# Shaping a nanobody against a bacterial DUF3253 protein

How does a binder fit a surface where greasy, polar and charged side chains sit side by side? This site on a bacterial DUF3253 domain-containing protein mixes tryptophan, leucine and lysine on helices with serine, threonine and histidine in loops. Covering the hydrophobic groups is favorable, but any polar group stripped of water needs a new partner.

Target sequence: MSDADDRIEIESITSPHHRQRVDRAKYMAMRDALLPVLPEAPPGITVAEAKAALLDHLSQDLFPGGEKAGWWLKAVQLDLEAKGIIARGNARPVRLYRCL

Starting nanobody (VHH): QVQLVESGGGLVQPGGSLRLSCAASGFTDDPFESYPLGWFRQAPGQGLEAVAAISGYGDTTYYADSVKGRFTISRDNSKNTLYLQMNSLRAEDTAVYYCAAADLFPSLNPRYYQYWGQGTLVTVSS

Backbone model:
């Protein structure tokens, strides 16, 4: 089996020339947990609010006890922002929302 | 904004040991453990050289060939601190040592690091 099927290439809005391949199953599990908790319009919710809200949706098999969820949330967030699927406002702390 | 402050540098004899620390603060959006970290060094009159890198949760480490087996990178995410244990020190280890934080991936390439400390001087001399 090709490693390409188990991996997905991600981008980062903060490092646009730094592309890496990550575990597809963990990426998709985090993406599937994150997107439903985000508002569909500005101003959105903070990253901390999104993390708290997504934990109930996060696969315990892939993220036992929420282990490493902080890094995976950041990885998925920055990739989805780079692809224009979600966006941030100008406020601090950062607020996220879906673009559709 | 993320701030990094190195400490623990000083004068040490060849063959000696030294432990560097890097205290991190200023996390508003992303926690410390979401930042891969690295140690870099610059000797007088030389370019920047990678020393070691570590993933956010410490499960992946990289070392420059010149320090493998002598230096150990580690982190304590409960204390927001990065460490470099330096053993069997040599004169050529004399440099200013910098800690740095990357966006997502540990790397020995300094171009991927967004936040840098001020540096701490290590002098290895008899």
């Amino acid at each position: 089996m090709s490693d390409a099927d188990d991996r997905i290439e991600i981008e980062s809005i903060t490092s646009p020339h730094h592309r890496q391949r990550v575990d597809r199953a963990k990426y998709m599990a985090m993406r599937d947990a994150l997107l439903p908790v985000l508002p569909e319009a500005p101003p959105g919710i903070t990253v901390a609010e999104a993390k708290a809200a997504l934990l109930d949706h996060l696969s315990q098999d892939l993220f036992p006890g929420g282990e490493k969820a902080g890094w995976w949330l950041k990885a998925v967030q920055l990739d989805l922002e780079a692809k224009g699927i979600i966006a941030r406002g100008n406020a601090r702390p950062v607020r996220l929302y879906r673009c559709l | 904004q993320v701030q990094l402050v190195e400490s623990g540098g000083g004068l040490v004899q060849p063959g000696g040991s030294l432990r560097l620390s890097c205290a991190a603060s200023g996390f508003t959006d992303d926690p410390f453990e979401s930042y891969p970290l690295g140690w870099f060094r610059q000797a007088p009159g030389q370019g920047l050289e990678a020393v070691a890198a570590i993933s956010g949760y410490g499960d992946t480490t990289y070392y420059a060939d010149s320090v493998k087996g002598r230096f150990t990178i580690s982190r304590d995410n409960s204390k927001n601190t990065l460490y470099l244990q330096m053993n069997s020190l040599r004169a050529e280890d004399t440099a200013v040592y910098y800690c740095a934080a990357a966006d997502l991936f540990p790397s020995l390439n300094p171009r991927y690091y967004q936040y840098w400390g001020q540096g701490t001087l290590v002098t290895v001399s008899s």

All structures here are computed rather than measured, so read every effect on binding as a prediction. Numbering runs sequentially along each chain, without an antibody scheme. Each step mutates the best design so far, within the binding loops CDR1, CDR2 and CDR3.

## Step 1: T28R and F105T

Problem: Binder Thr28 in CDR1 grazes target Arg92, while Phe105 in CDR3 nestles among target Ile10, His18, Gln20, Val22 and Trp71. What happens when they become arginine and threonine?

Solution: The predicted effect is negative, and no reliable pose emerges. Threonine may leave the ring's space unfilled, or arginine may repel target Arg92. The starting design stays.

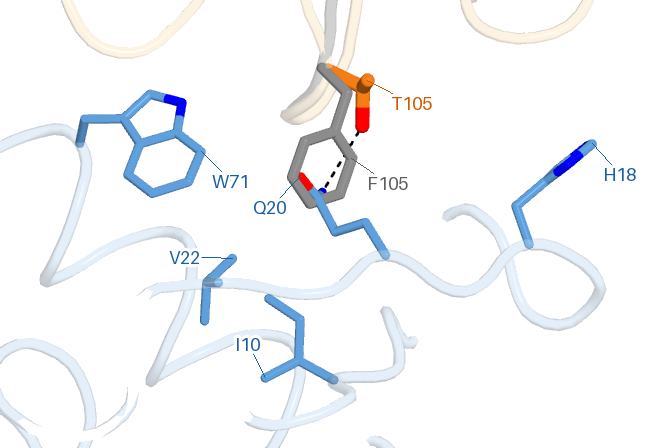
F105T near target Ile10, His18 and Trp71, with the old side chain gray, the new one orange and target residues blue. In every panel, a dashed line is a polar contact in that particular model; the text follows the consensus of the predictions, so the two can differ.

## Step 2: F105N

Problem: How does asparagine fare in place of binder Phe105, against that same target patch?

Solution: This lone mutation has a negative predicted effect and is dropped. The pose is uncertain, but a small polar amide probably cannot replace the broad face of a ring.

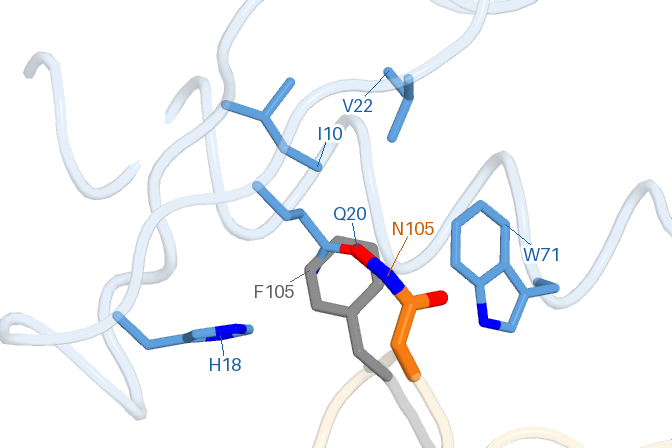
F105N among target Ile10, His18, Gln20, Val22 and Trp71.

## Step 3: Y57I

Problem: Binder Tyr57 in CDR2 leans on target Lys68 and Trp71. What does isoleucine do there?

Solution: Tyrosine stays, because the predicted effect is negative. With no dependable pose, one can only infer that a flat ring suits this surface better than a branched chain.

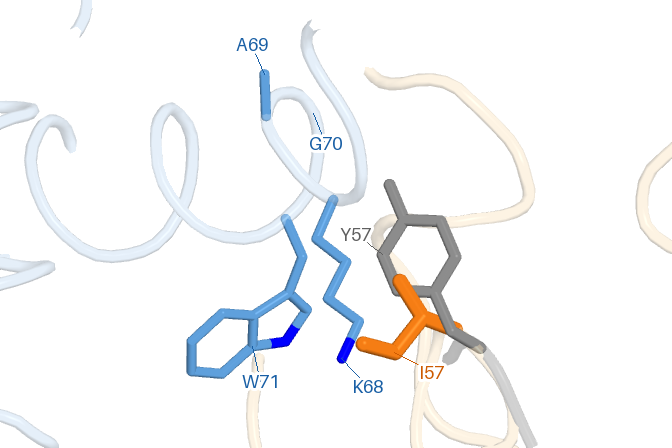
Y57I beside target Lys68 and Trp71.

## Step 4: S34N and D103L

Problem: Binder Ser34 in CDR1 touches target Lys74 and hydrogen-bonds to it through its backbone. Asp103 in CDR3 holds that lysine by a salt bridge and a backbone hydrogen bond, and also bonds to target Ser12 and Thr14. What follows from asparagine and leucine?

Solution: A strongly negative predicted effect rules out the pair, and the pose is unresolved. Leucine's inability to make aspartate's polar contacts is a plausible cause, though S34N may contribute.

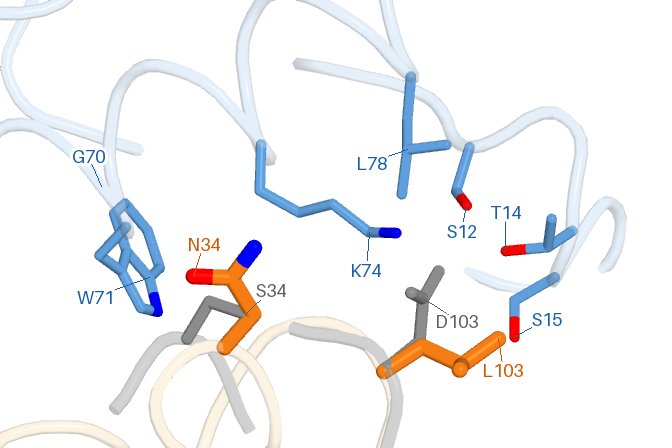
D103L and S34N with target Ser12, Thr14 and Lys74.

## Step 5: D29W and D103T

Problem: Binder Asp29 in CDR1 forms a salt bridge with target Arg92, rests on Val94 and hydrogen-bonds to that valine's backbone. What if it becomes tryptophan while binder Asp103, partner of target Lys74, becomes threonine?

Solution: The predicted effect is strongly negative, and neither is kept. The binder cannot be placed reliably, perhaps because both salt bridges are removed at once.

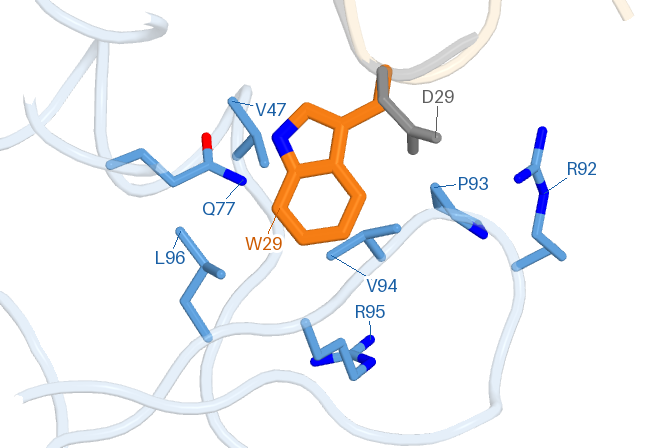
D29W laid onto the earlier pose, near target Val47, Arg92 and Val94.

## Step 6: L104E and F105H

Problem: Binder Leu104 in CDR3 lies against target Trp71, Lys74, Ala75 and Leu78, with a backbone hydrogen bond to Trp71. Its neighbor Phe105 covers the patch around target Ile10. How do glutamate and histidine compare?

Solution: The predicted effect is about neutral, so the starting design stays. The pose changes, however: binder Glu104 forms a salt bridge with target Arg92, and His105 brushes target Ile13. This result therefore says little about whether the original contacts tolerate polar replacements.

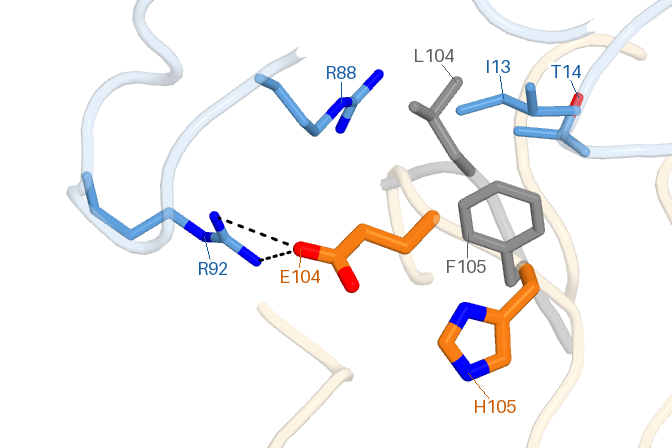
L104E and F105H near target Ile13 and Arg92, with the old binder laid onto the new pose.

## Step 7: T28Y and L104K

Problem: Binder Thr28 just reaches target Arg92, and Leu104 sits on the helix bearing target Ala75 and Leu78. What do tyrosine and lysine bring?

Solution: Their predicted effect is strongly negative, and both are discarded. No clear pose results. Lysine may put a charge on hydrophobic surface beside target Lys74, although its role cannot be separated from tyrosine's.

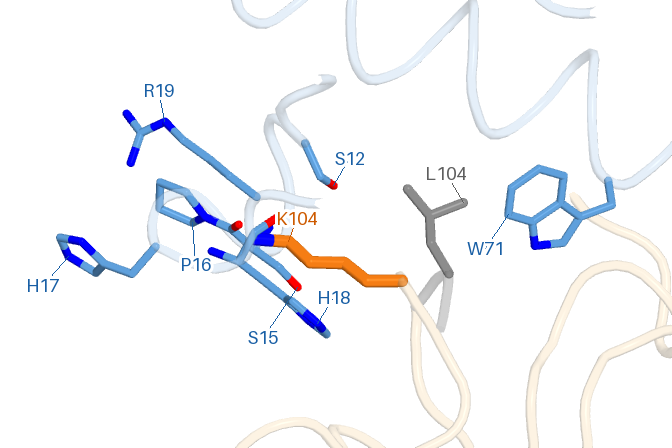
L104K laid onto the earlier pose, with target Ser15, His18 and Trp71.

## Step 8: S34D and Y57F

Problem: Binder Ser34 contacts target Lys74, and Tyr57 contacts target Lys68 and Trp71. What if the first gains a negative charge and the second loses its hydroxyl?

Solution: On the starting design, the predicted effect is negative and the pair is set aside. There is no trustworthy pose whose contacts could explain why.

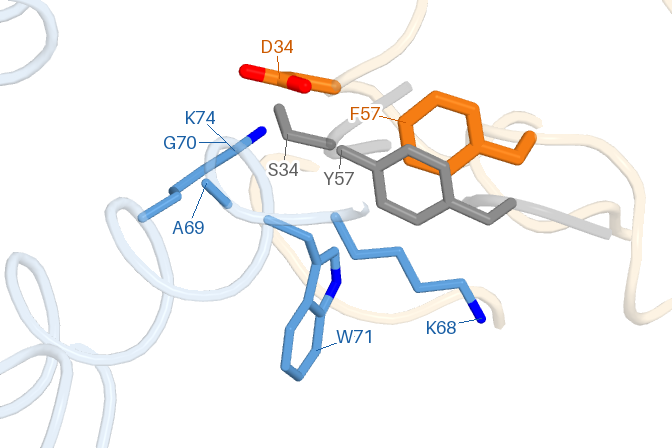
Y57F and S34D with target Lys68, Trp71 and Lys74.

## Step 9: D30Y and P110R

Problem: Binder Asp30 in CDR1 touches target Lys74, while Pro110 in CDR3 has no lasting target contact. What comes of tyrosine and arginine?

Solution: The predicted effect is positive, making this the best design so far. Tyr30 spreads across target Val47, Lys74 and Gln77 and hydrogen-bonds to Gln77, while Arg110 finds no steady partner. The ring's longer reach is the likelier explanation, but neither mutation is tested alone.

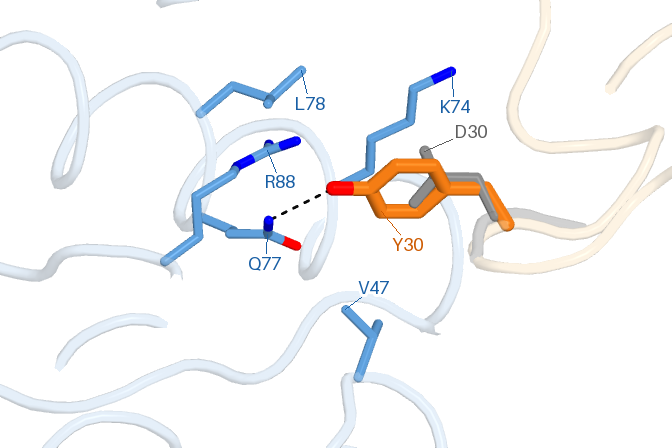
D30Y with target Val47, Lys74 and Gln77.

## Step 10: S34D

Problem: The binder now carries Tyr30 and Arg110, and its Ser34 still bonds to target Lys74 through the backbone. What does aspartate alone do?

Solution: It has a strongly negative predicted effect and is not retained. The pose is uncertain, but a nearby lysine is evidently not enough to make an acid favorable.

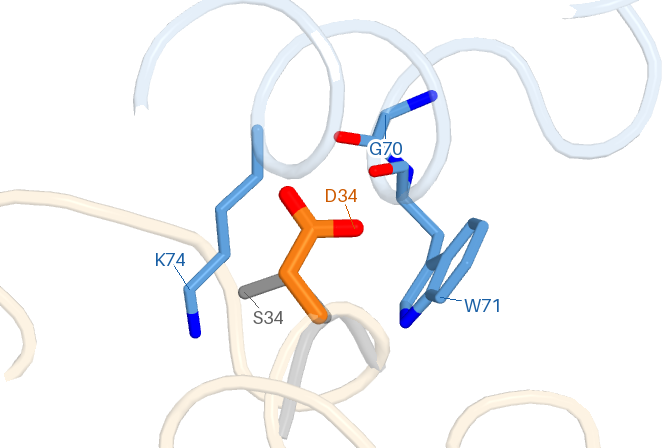
S34D laid onto the earlier pose, beside target Gly70, Trp71 and Lys74.

## Step 11: D29R and L104Y

Problem: Binder Asp29 engages target Arg92 and Val94, while Leu104 fits against the helix bearing target Trp71. How do arginine and tyrosine fare?

Solution: The predicted effect is strongly negative, so both are dropped. No convincing pose appears. Arginine may repel target Arg92, and tyrosine may be too bulky for leucine's place.

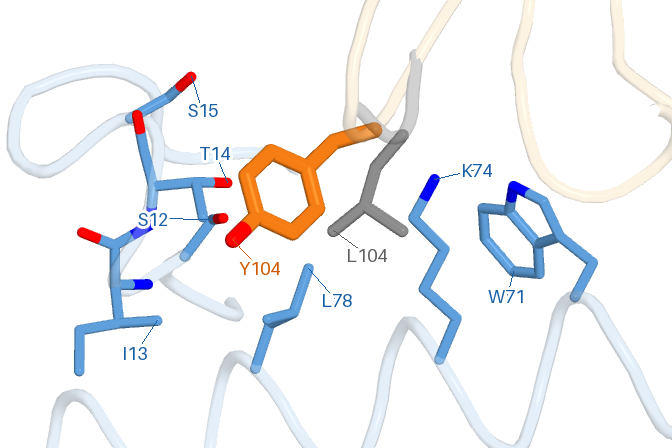
L104Y laid onto the earlier pose, with target Trp71, Lys74 and Leu78.

## Step 12: S34D and Y57F

Problem: Binder Ser34 still meets target Lys74, and Tyr57 still meets target Lys68 and Trp71. What does the pair from step 8 do in a binder carrying Tyr30 and Arg110?

Solution: This time the predicted effect is positive, and both mutations carry forward. Asp34 keeps the backbone bond to target Lys74, touches Gly70 and hydrogen-bonds to the backbone of Trp71. Phe57 rests only on target Lys68.

Comparison with step 10 shows that Y57F matters when Asp34 is present, perhaps because removing the hydroxyl makes room near target Trp71. Comparison with step 8 shows that the pair also depends on the step 9 mutations, for reasons the contacts do not reveal.

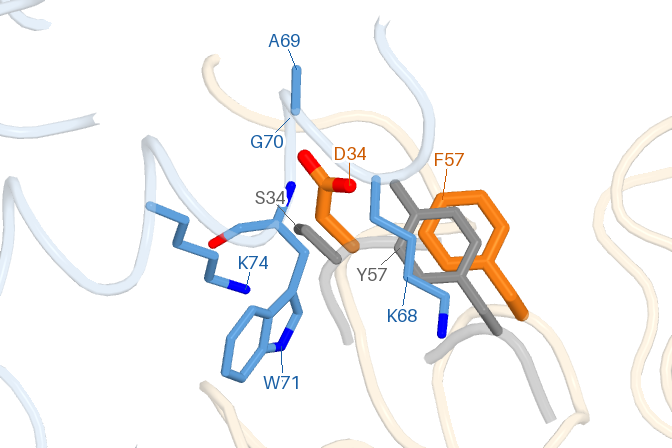
S34D and Y57F with target Lys68, Gly70, Trp71 and Lys74.

## Step 13: L37M and S107T

Problem: Neither binder Leu37 in CDR1 nor Ser107 in CDR3 consistently touches the target. What happens with methionine and threonine?

Solution: The predicted effect is roughly neutral, and the best design so far stands. Neither new residue makes steady contact, which may explain the tolerance, although binder Gln114 loses a hydrogen bond to the backbone of target Thr14.

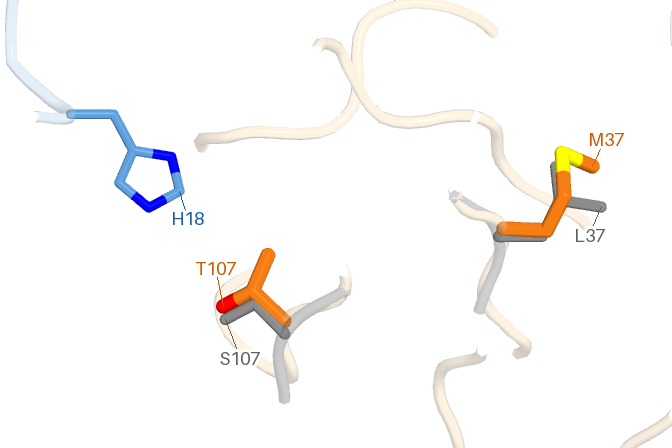
S107T and L37M, with target His18.

## Step 14: E33K and Y112D

Problem: Binder Glu33 in CDR1 lacks a stable target contact, while Tyr112 in CDR3 lies against target His17 and His18. What do lysine and aspartate change?

Solution: A positive predicted effect carries both forward. Asp112 hydrogen-bonds to target His18, and Lys33 skims target Glu67. Elsewhere, binder Asp29 gains contact with target Val47, and Tyr30 with target Gly70 and Leu73, while Asp103 loses hydrogen bonds to target Ser12 and Ser15. The new histidine bond, a better charge match near Glu67, or both may be responsible.

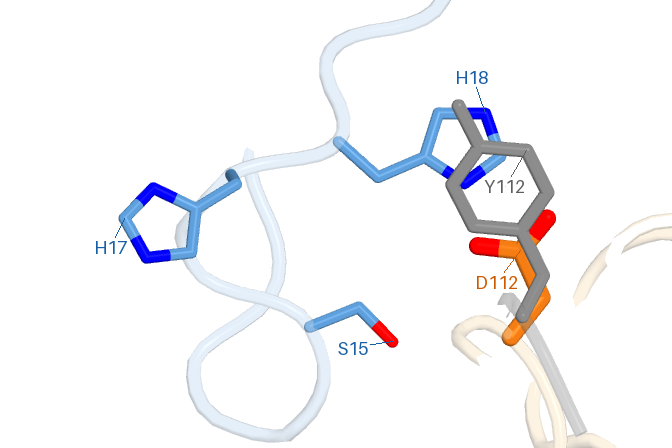
Y112D beside target Ser15, His17 and His18.

## Step 15: P106L

Problem: Binder Pro106 in CDR3 makes no persistent target contact. What is the effect of leucine?

Solution: The predicted effect is positive, and the mutation is kept. Leu106 makes no steady contact either, but neighboring Phe105 trades target Val22 and Trp71 for Ser12 and Ser15, and binder Asp103 leaves target Leu78. Proline restricts the backbone, so replacing it may let the loop settle differently.

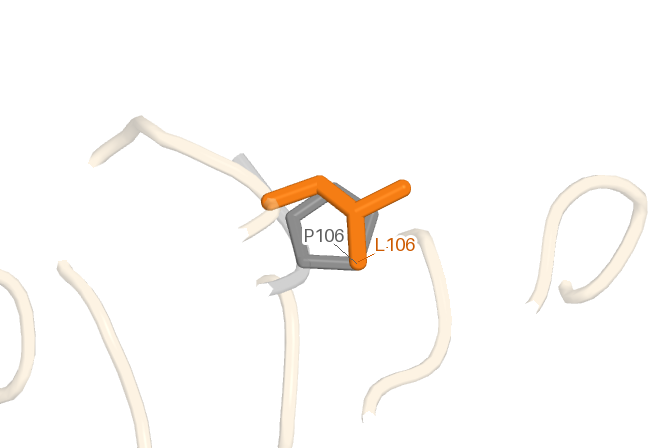
P106L, with no target residue close enough to be drawn.

## Step 16: L104Y and D112N

Problem: Binder Leu104 still covers target Trp71, Lys74, Ala75 and Leu78, while Asp112 now hydrogen-bonds to target Ser15 and His18. What if they become tyrosine and asparagine?

Solution: The pair is rejected for a strongly negative predicted effect, with no reliable pose. L104Y also appears in step 11, which suggests crowding by its ring, but losing the charge of Asp112 could matter too.

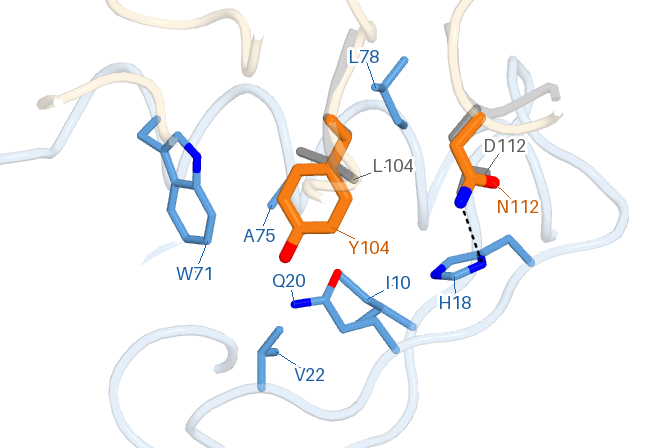
L104Y and D112N with target His18, Trp71, Ala75 and Leu78.

## Step 17: Y35L

Problem: Binder Tyr35 in CDR1 makes only glancing contact with target Lys74. How does leucine do in its place?

Solution: The predicted effect is strongly negative, so tyrosine remains. The pose becomes uncertain, and so light a contact does not explain the loss. The ring may support the binder's own loops.

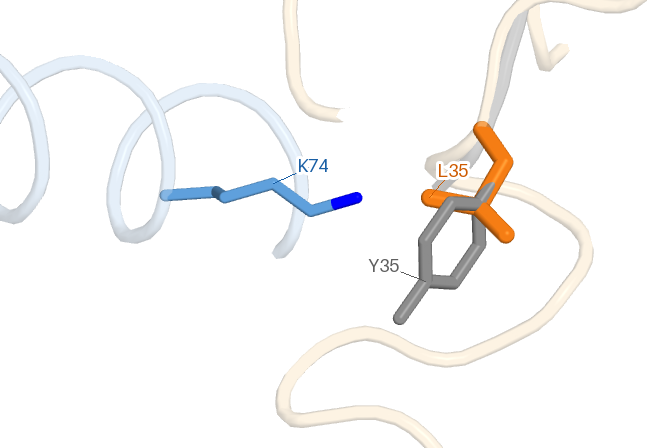
Y35L laid onto the earlier pose, beside target Lys74.

## What this target wants

The best design overall comes from step 15 and carries D30Y, E33K, S34D, Y57F, P106L, P110R and Y112D. Relative to the start, their combined predicted effect is strongly positive, and the interface is modeled with confidence.

Final sequence: QVQLVESGGGLVQPGGSLRLSCAASGFTDYPFKDYPLGWFRQAPGQGLEAVAAISGFGDTTYYADSVKGRFTISRDNSKNTLYLQMNSLRAEDTAVYYCAAADLFLSLNRRDYQYWGQGTLVTVSS

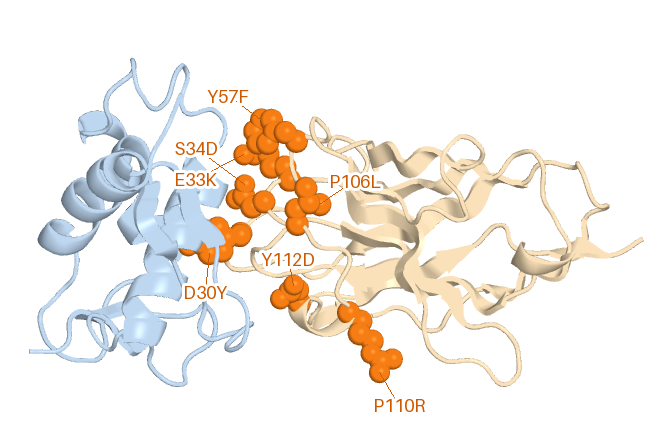
The whole final complex, with the target pale blue, the binder pale orange and side chains that differ from the start as orange spheres.

The predictions favor a binder that surrounds target Lys74 and its helix. Binder Leu104 supplies a medium-sized hydrophobic side chain, Tyr30 a ring that hydrogen-bonds to target Gln77, and Asp103 a short polar link to target Thr14. Binder Asp34 is favored only alongside Phe57, in a design already carrying Tyr30 and Arg110.

Around that center, the models favor aromatic rings at binder positions 57 and 105, facing target Lys68 and the Ile10 patch respectively. They also retain short acids: Asp29 at target Val94, Asp59 in a salt bridge with target Lys68, and Asp112 at target Ser15 and His18. Binder Arg111 and Gln114 add contacts along that histidine-bearing loop, and leucine is preferred to proline at binder position 106.

The predictions argue against a small polar residue at binder position 105, isoleucine at 57 and leucine at 35. Less directly, since the evidence comes from paired mutations, they discourage replacing Asp29 or Asp103 and placing lysine or tyrosine at 104.